The target was a DUF1893 domain-containing protein from Eubacteriales.

Target sequence: MINDLAKAKNILNSGNYTCVLSRHDSIYTSAERSVKPLVVWLECEENFKDFCAADKVVGKATAFLYVLLGVKSVYAHVISKSAMQVLIENHIATEYGELVENIINRQGDGICPFEAAVLDVTEPVTAYKTIRRKMSEM

Starting minibinder sequence: VKSLKESAEEIIEEFRKAQIEYYKAYKKGGGGKPEDFYEALDKLQKKYLKKLRKYAERAAKAQ

The predicted pose of the binder on its target:
């Protein structure tokens, strides 16, 4: 029997998903980009206590959202240094494929807009509010 | 004999605890550069993944 983090990683790698959350027989997936699936789950008041998450790209914004969702561990194929610190500081076991300085936007010419929006944010709830505001502007 | 799931959970918990210990030391003004901290985390992760692989291999052999 494989653990929930390994299960989430296998599912992430087997399809075109951007994130996978697993706890025992409960599995949540999304193919949506960026922060959207996590914000939707938070708006629906989903509780992911003791879930393990596997995600393609974890920046600081996404890391704060995983803290609010209450996951116990995260695998990130790509993770930023600031995201790593947010997750570890909040007692979330953090495994990664590649560690990067910053999450770059799709054009490759700058930092992701959500990363820029939370650059100086230190509190998860503040980050959530900032992310929601940024989403409403886009 | 412990189940593979129980052993894997213990390894992950040890990994989590070590990560937070390394982070706390780093934040309290460790003498090194940030690069040294991230290098230590990478080495910790490699050790953790090796432990998980060994336990998975034992479980497969027992079947």
């Amino acid at each position: 029997m494989i653990n929930d983090l390994a299960k989430a990683k296998n599912i992430l790698n087997s399809g075109n998903y951007t994130c996978v959350l697993s706890r025992h027989d409960s599995i949540y997936t999304s193919a949506e980009r960026s922060v959207k699936p996590l914000v939707v789950w938070l708006e629906c008041e989903e509780n992911f206590k003791d879930f393990c998450a596997a995600d393609k790209v974890v920046g600081k914004a996404t890391a704060f959202l995983y803290v609010l969702l209450g996951v116990k561990s995260v695998y990130a194929h790509v993770i930023s240094k600031s995201a790593m610190q947010v997750l570890i500081e909040n007692h979330i076991a953090t495994e990664y494929g590649e560690l990067v300085e910053n999450i770059i936007n799709r054009q490759g010419d700058g930092i992701c807009p959500f990363e820029a929006a939370v650059l100086d944010v230190t509190e998860p709830v503040t980050a959530y509010k900032t992310i929601r505001r940024k989403m409403s502007e886009m | 004999v412990k189940s593979l799931k129980e052993s894997a959970e213990e390894i992950i918990e040890e990994f989590r605890k070590a990560q937070i210990e390394y982070y706390k030391a780093y934040k309290k003004g460790g003498g090194g550069k940030p690069e040294d901290f991230y290098e230590a985390l990478d080495k910790l992760q490699k050790k953790y993944l090796k432990k998980l692989r060994k336990y998975a291999e034992r479980a497969a052999k027992a079947q």

Every structure and every effect on binding described here was predicted by computation, not measured.

## Round 1

The binder's lysine 5 and isoleucine 12 were changed to phenylalanine, phenylalanine 15 to asparagine and glutamine 45 to lysine. This was predicted to impair binding severely, so the starting design remained the reference, the best design so far.

Lys5 and Ile12 had made little or no contact, but Phe15 had rested on target Thr94, and Gln45 had lain against target Glu95 and Tyr96, hydrogen-bonding to the latter's backbone. Asparagine offers less packing surface and lysine cannot accept a hydrogen bond, either of which may have mattered. The variant had no reliable pose to inspect.

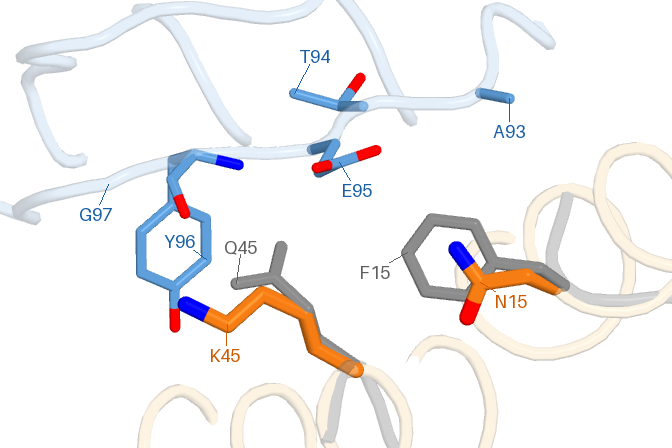
Glutamine 45 to lysine and phenylalanine 15 to asparagine, overlaid on the reference pose near target Thr94, Glu95 and Tyr96, with old side chains gray, new ones orange and target residues blue. In every panel, a dashed line is a polar contact in that particular model; the text counts only contacts that most of the models share.

## Round 2

Binder arginine 16 went to tyrosine, glutamine 19 to threonine, tyrosine 23 to tryptophan and leucine 49 to arginine. Predicted binding was greatly impaired, and the swaps were dropped.

The first three positions had covered the target from Gln85 to Thr94, while Leu49 met target Glu95. Threonine may have been too short to keep Gln19's hydrogen bond to the target's Thr94 backbone, but no dependable complex emerged to show it.

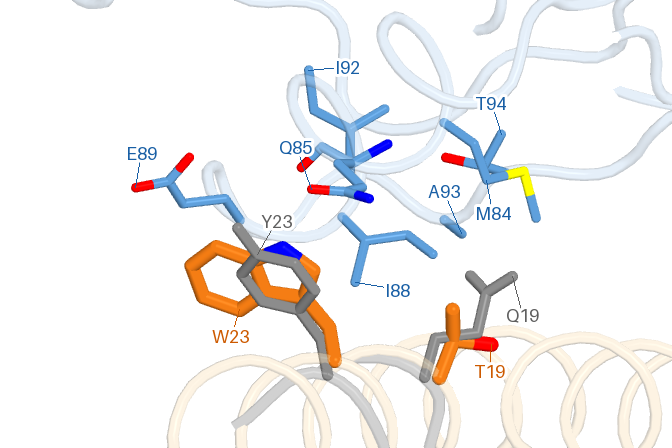
Tyrosine 23 to tryptophan and glutamine 19 to threonine, overlaid on the reference pose near target Gln85, Ile88 and Thr94.

## Round 3

Swapping binder arginine 16 to tyrosine and isoleucine 20 to methionine was predicted to impair binding sharply. Neither swap was kept.

Both original residues had leaned on His91 in a target loop, with Arg16 also hydrogen-bonding to it. The variant could not be placed with confidence. A rigid ring beside a longer side chain may have fitted this loop poorly.

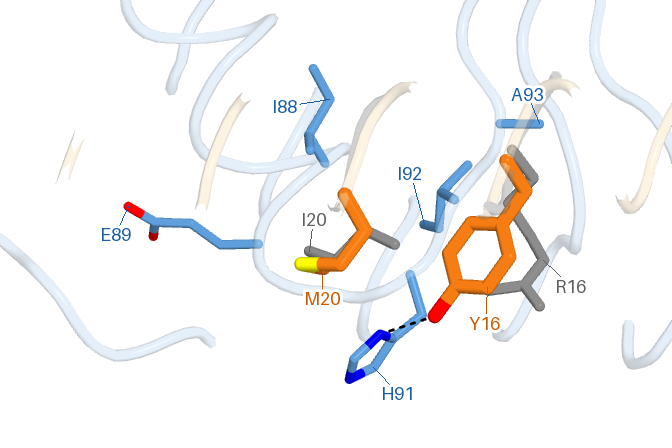
Arginine 16 to tyrosine and isoleucine 20 to methionine, near target Ile88, His91 and Ala93.

## Round 4

Binder isoleucine 20 was changed to valine and aspartate 42 to glycine. The pair was predicted to improve binding, and this design became the reference.

Ile20 had touched target Ile88, Glu89 and His91, whereas the smaller Val20 kept only His91. Gly42 gave up aspartate's hydrogen bond to target Tyr96 and merely grazed that residue. These losses did not explain the gain. Removing a negative charge in the neighborhood of target Glu95 might have helped, but neither swap was tested alone.

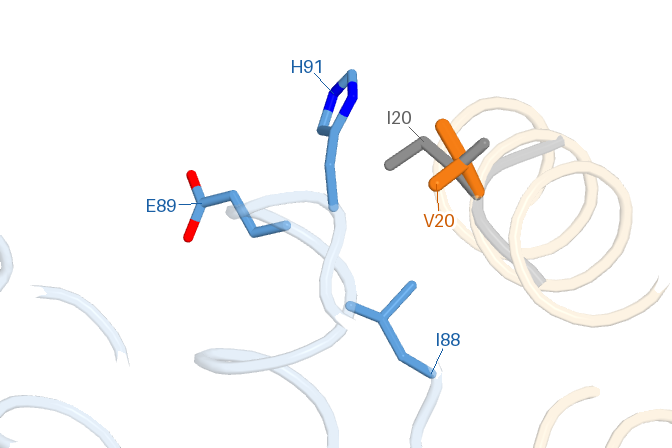
Isoleucine 20 to valine, beside target Ile88, Glu89 and His91.

## Round 5

Changing binder glutamate 9 to aspartate and glutamine 45 to histidine greatly impaired predicted binding, and the reference stood.

Glu9 had only brushed target Lys72, while Gln45 held the hydrogen bond to the target's Tyr96 backbone. Aspartate keeps the charge with less reach, and histidine puts its hydrogen-bonding groups on a ring. With no trustworthy pose, the loss could not be assigned to either.

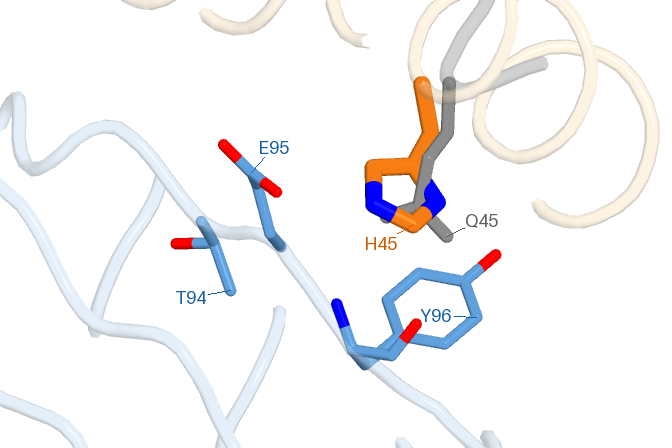
Glutamine 45 to histidine, beside target Thr94, Glu95 and Tyr96.

## Round 6

Binder glutamine 19 and lysine 27 both went to aspartate, glycine 42 to serine and leucine 49 to alanine. Binding was predicted to be badly impaired, so none was retained.

Gln19 had packed against target Ile88 while reaching the Thr94 backbone. A shorter, charged aspartate probably suited that partly hydrophobic spot poorly, and alanine could have lost Leu49's contact with target Glu95. No clear pose was available to confirm either idea.

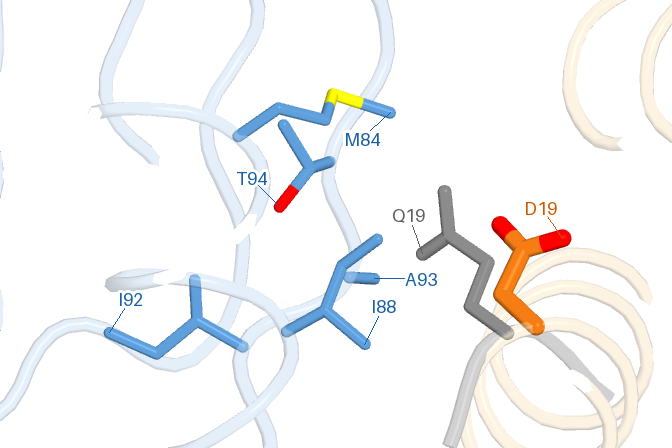
Glutamine 19 to aspartate, overlaid on the reference pose near target Ile88 and Thr94.

## Round 7

On the binder's second helix, leucine 41 went to threonine, glutamine 45 to isoleucine, tyrosine 48 to leucine and leucine 49 to isoleucine. The set was predicted to impair binding heavily and was discarded.

Leu41 had covered target Met84 and Ile88, and the other three had surrounded target Glu95. The variant's position was uncertain, but its nonpolar side chains at 45 and 48 could not supply the former hydrogen bonds to target Tyr96 and Glu95, a plausible cost.

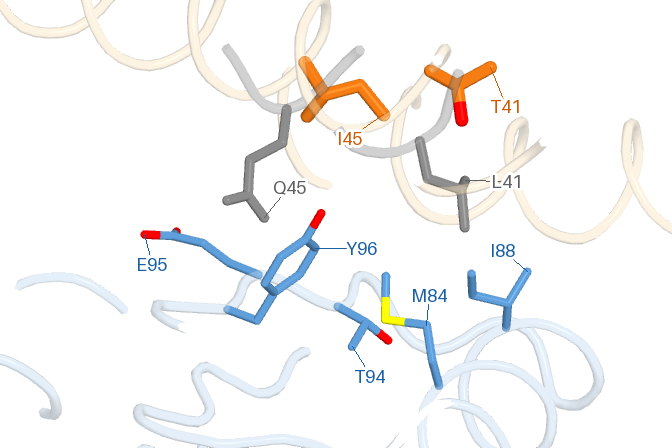
Glutamine 45 to isoleucine and leucine 41 to threonine, overlaid on the reference pose near target Met84, Ile88 and Tyr96.

## Round 8

This round took binder glutamine 19 and lysine 27 to tyrosine, tyrosine 38 to tryptophan and leucine 49 to histidine. A large impairment of binding was predicted, leaving the reference in place.

Tyr38 had lain against target Lys81 and Leu99 and hydrogen-bonded to Gln85. Tryptophan is bulkier and lacks the hydroxyl, and a ring at binder position 19 may have crowded the target backbone. The new contacts could not be established.

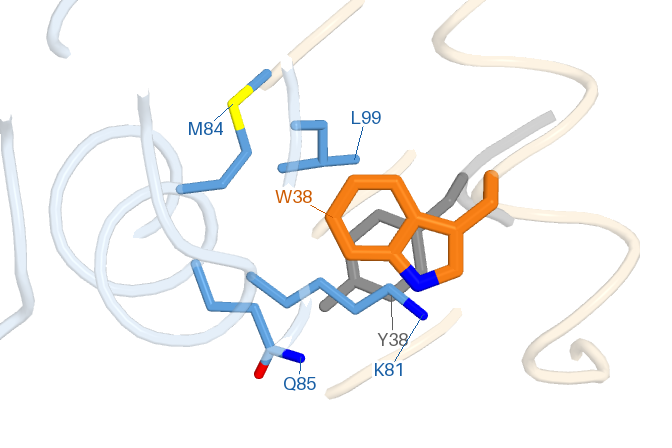
Tyrosine 38 to tryptophan, overlaid on the reference pose near target Lys81, Gln85 and Leu99.

## Round 9

Binder alanine 8 and phenylalanine 15 were swapped to histidine, glutamine 19 to tyrosine and glutamine 45 to alanine. Together they were predicted to impair binding severely, and all were dropped.

The two glutamines had hydrogen-bonded to the backbone of one target strand, at Thr94 and Tyr96. Such bonds depend on precise distance and direction, so replacing both residues may explain why no convincing complex formed.

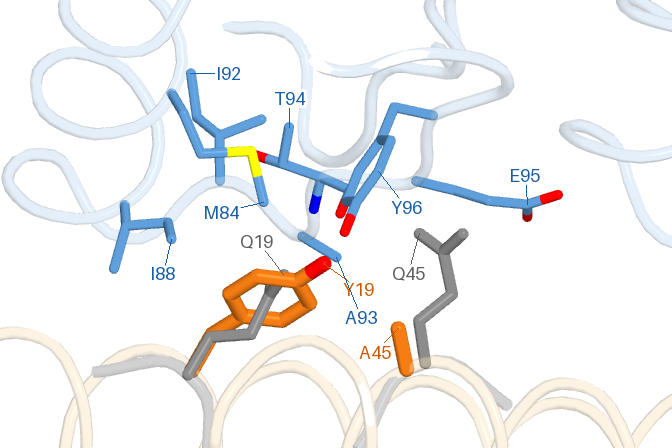
Glutamine 19 to tyrosine and glutamine 45 to alanine, overlaid on the reference pose near target Thr94 and Tyr96.

## Round 10

The binder swaps were arginine 16 to isoleucine, tyrosine 23 to lysine, tyrosine 38 to threonine and tyrosine 48 to arginine. Predicted binding was strongly impaired, and the reference held.

Tyr23 had spread over Gln85, Ile88 and Glu89 on a target helix, while Tyr38 and Tyr48 hydrogen-bonded to target Gln85 and Glu95. Losing these broad rings probably removed much of the packing, although the variant gave no usable pose.

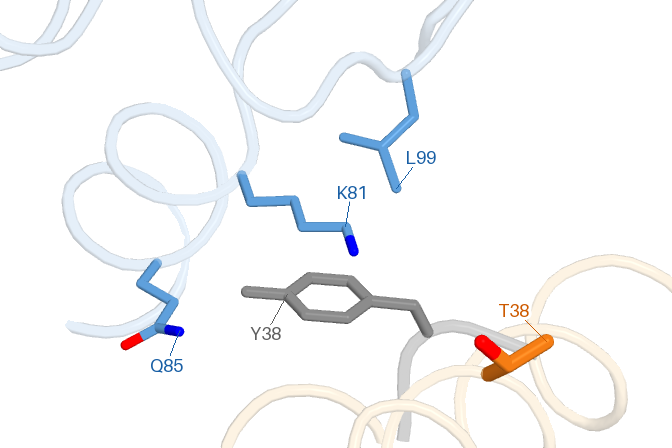
Tyrosine 38 to threonine, overlaid on the reference pose near target Lys81, Gln85 and Leu99.

## Round 11

Changing binder lysine 5 to glutamate and alanine 59 to isoleucine left predicted binding essentially unchanged. The reference was kept.

Glu5 lost lysine's faint contact with target His24, and Ile59 gained a faint one with target Met1. Both positions lay at the fringe of the interface, which may be why a charge reversal and extra bulk were tolerated.

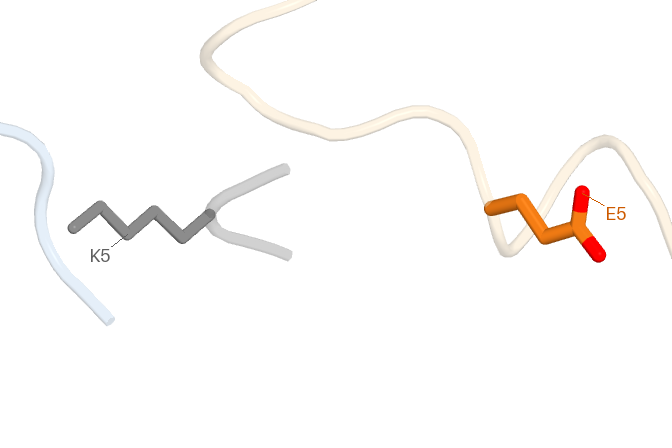
Lysine 5 to glutamate, with the old binder laid onto the new pose and no target residue near enough to draw.

## Round 12

Binder leucine 4 went to aspartate and glutamine 45 to histidine. The prediction was greatly impaired binding, and the pair was set aside.

Leu4 had only skimmed target Met1, so Gln45, lying against target Glu95 and Tyr96, had more contact to lose. However, aspartate might also have unsettled the binder's first helix, and no reliable structure distinguished these possibilities.

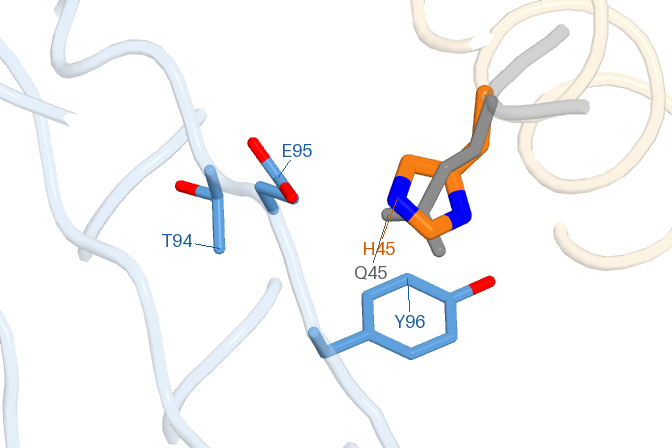
Glutamine 45 to histidine, with target Thr94, Glu95 and Tyr96.

## Round 13

Binder valine 1 was changed to tryptophan, lysine 5 to serine, glutamine 45 to arginine and tyrosine 48 to phenylalanine. These swaps were predicted to impair binding sharply and were not carried forward.

Val1 and Lys5 had contributed little contact. Phenylalanine lacks the hydroxyl that linked Tyr48 to target Glu95, and arginine may have been too long for Gln45's backbone bond. The variant found no settled pose, despite a positive charge that might have complemented Glu95.

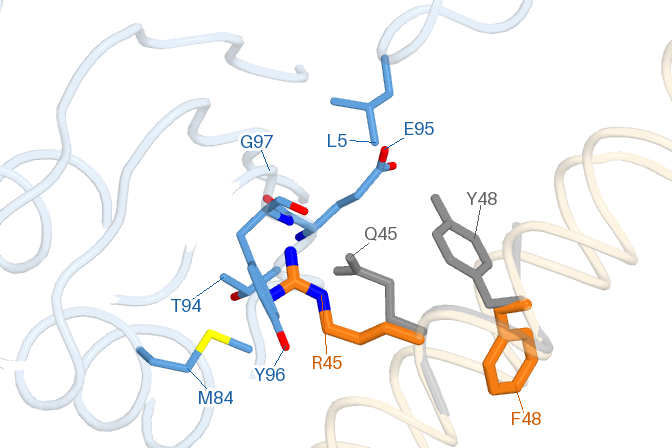
Glutamine 45 to arginine and tyrosine 48 to phenylalanine, overlaid on the reference pose near target Glu95 and Tyr96.

## Round 14

With binder lysine 5 swapped to glutamate and glutamine 45 to histidine, binding was predicted to be severely impaired. The reference stayed.

Glu5 had been tolerated in round 11, so suspicion fell on His45 in this sequence context. It may have disturbed the fit against target Glu95 and Tyr96, though the complex was too uncertain to tell.

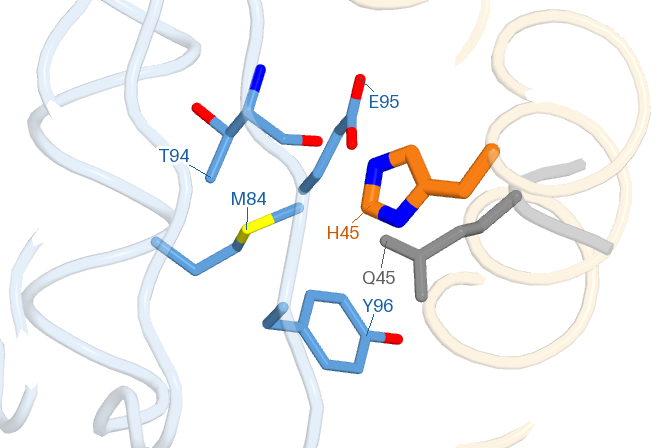
Glutamine 45 to histidine, near target Met84, Thr94, Glu95 and Tyr96.

## Round 15

Binder leucine 4 went to phenylalanine, alanine 8 to leucine, phenylalanine 15 to tyrosine and lysine 27 to arginine. The combination was predicted to impair binding and was not kept.

Tyr15 hydrogen-bonded to the target's Thr94 backbone but lost phenylalanine's packing against Thr94 and Glu95. Binder Gln45 and Leu49 also lost their packing against Glu95, while Arg16 gained a hydrogen bond to target His91. Leu8 still met target Asn3, and positions 4 and 27 changed only marginal contacts. The new bonds apparently did not repay the lost packing.

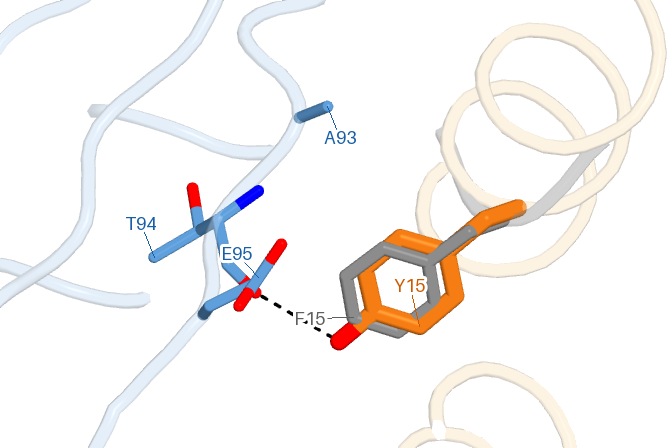
Phenylalanine 15 to tyrosine, beside target Ala93, Thr94 and Glu95.

## Round 16

Swapping binder leucine 4 to valine, lysine 27 and tyrosine 38 to asparagine, and leucine 41 to isoleucine greatly impaired predicted binding. The reference was unchanged.

Of these, only Tyr38 and Leu41 had been firmly engaged. Asparagine was probably too small to span target Lys81, Gln85 and Leu99, and isoleucine's branching may have altered the fit at target Ile88. The variant could not be positioned reliably.

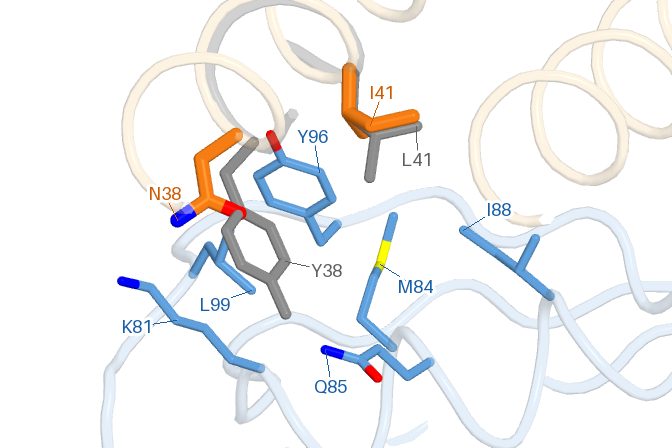
Tyrosine 38 to asparagine and leucine 41 to isoleucine, overlaid on the reference pose near target Lys81, Gln85, Ile88 and Leu99.

## Round 17

Binder isoleucine 12 went to leucine, glutamine 45 to histidine, leucine 52 to methionine and tyrosine 55 to leucine. Binding was predicted to improve, making this design the new reference.

Leu12 settled against target Ala93, which isoleucine had only grazed. His45 preserved glutamine's packing and its hydrogen bond to the target's Tyr96 backbone. Met52 lightly touched target Ile2 and Asn3, and position 55 stayed out of contact. Unchanged binder residues also gained contacts: Lys5 and Glu9 hydrogen-bonded to target His24 and Asn3, respectively, and Ala8 met target Ile2.

His45 had accompanied large predicted losses in rounds 5, 12 and 14, so its effect appeared to depend on its partners. The other swaps may have adjusted how the helices sat on the target, but none could be credited alone.

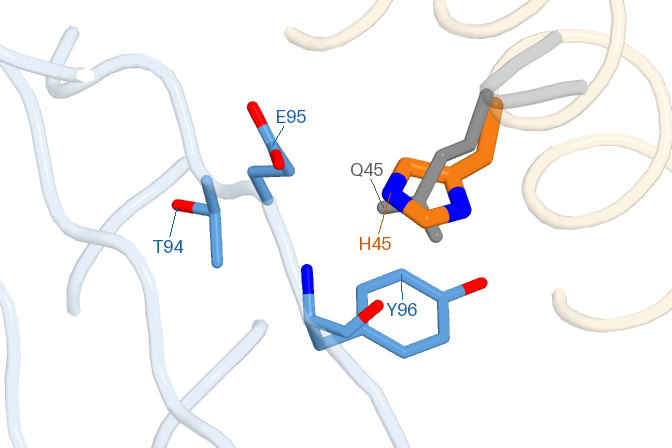
Glutamine 45 to histidine, next to target Thr94, Glu95 and Tyr96.

## Round 18

Binder tyrosine 26 was changed to glycine, tyrosine 38 to glutamate, and histidine 45 and methionine 52 to leucine. This was predicted to impair binding severely, and the reference remained.

Leucine could not reproduce His45's hydrogen bond, and glycine may have loosened the first helix. Glutamate might have attracted target Lys81, but it lacked the ring that Tyr38 had laid against Lys81 and Leu99. No credible pose emerged to separate these effects.

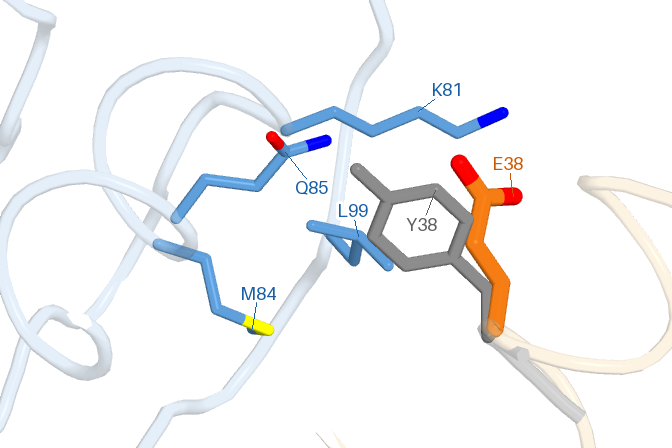
Tyrosine 38 to glutamate, overlaid on the reference pose near target Lys81, Gln85 and Leu99.

## What the predictions favor

The best design overall came from round 17. It combined isoleucine 20 to valine and aspartate 42 to glycine with isoleucine 12 to leucine, glutamine 45 to histidine, leucine 52 to methionine and tyrosine 55 to leucine. It was predicted to bind better than the start, with a confidently modelled interface.

Final sequence: VKSLKESAEEILEEFRKAQVEYYKAYKKGGGGKPEDFYEALGKLHKKYLKKMRKLAERAAKAQ

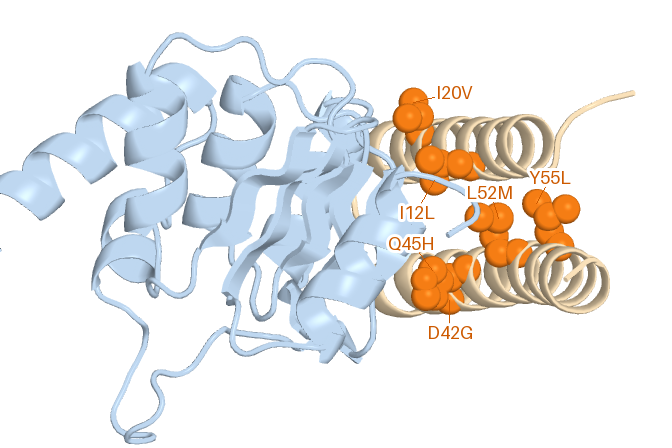
The whole final complex, with the target pale blue, the binder pale orange and side chains that differ from the start as orange spheres.

The predictions favor a binder that hydrogen-bonds to the target's strand backbone at Thr94 and Tyr96. That means glutamine at binder position 19, and at 45 either glutamine or, alongside the other round 17 swaps, histidine. Around these bonds they favor aromatic and aliphatic packing: Phe15 on target Thr94, Tyr23 and Leu41 on target Ile88, and Leu49 on target Glu95. Tyrosine suits binder positions 38 and 48, where it both packs and hydrogen-bonds, to target Gln85 and Glu95 respectively.

Near target His91 and Ala93, the favored design has Arg16 with the modest hydrophobic side chains of Leu12 and Val20. It needs no side chain at position 42. Its polar edge pairs Lys5 with target His24, and Glu9 with target Asn3 and, through a salt bridge, Lys72.

The predictions argue against removing the backbone hydrogen bonds, replacing the interface tyrosines, or trading packing for extra polar contacts. Because every swap came with others, these preferences apply most securely to the combinations tried.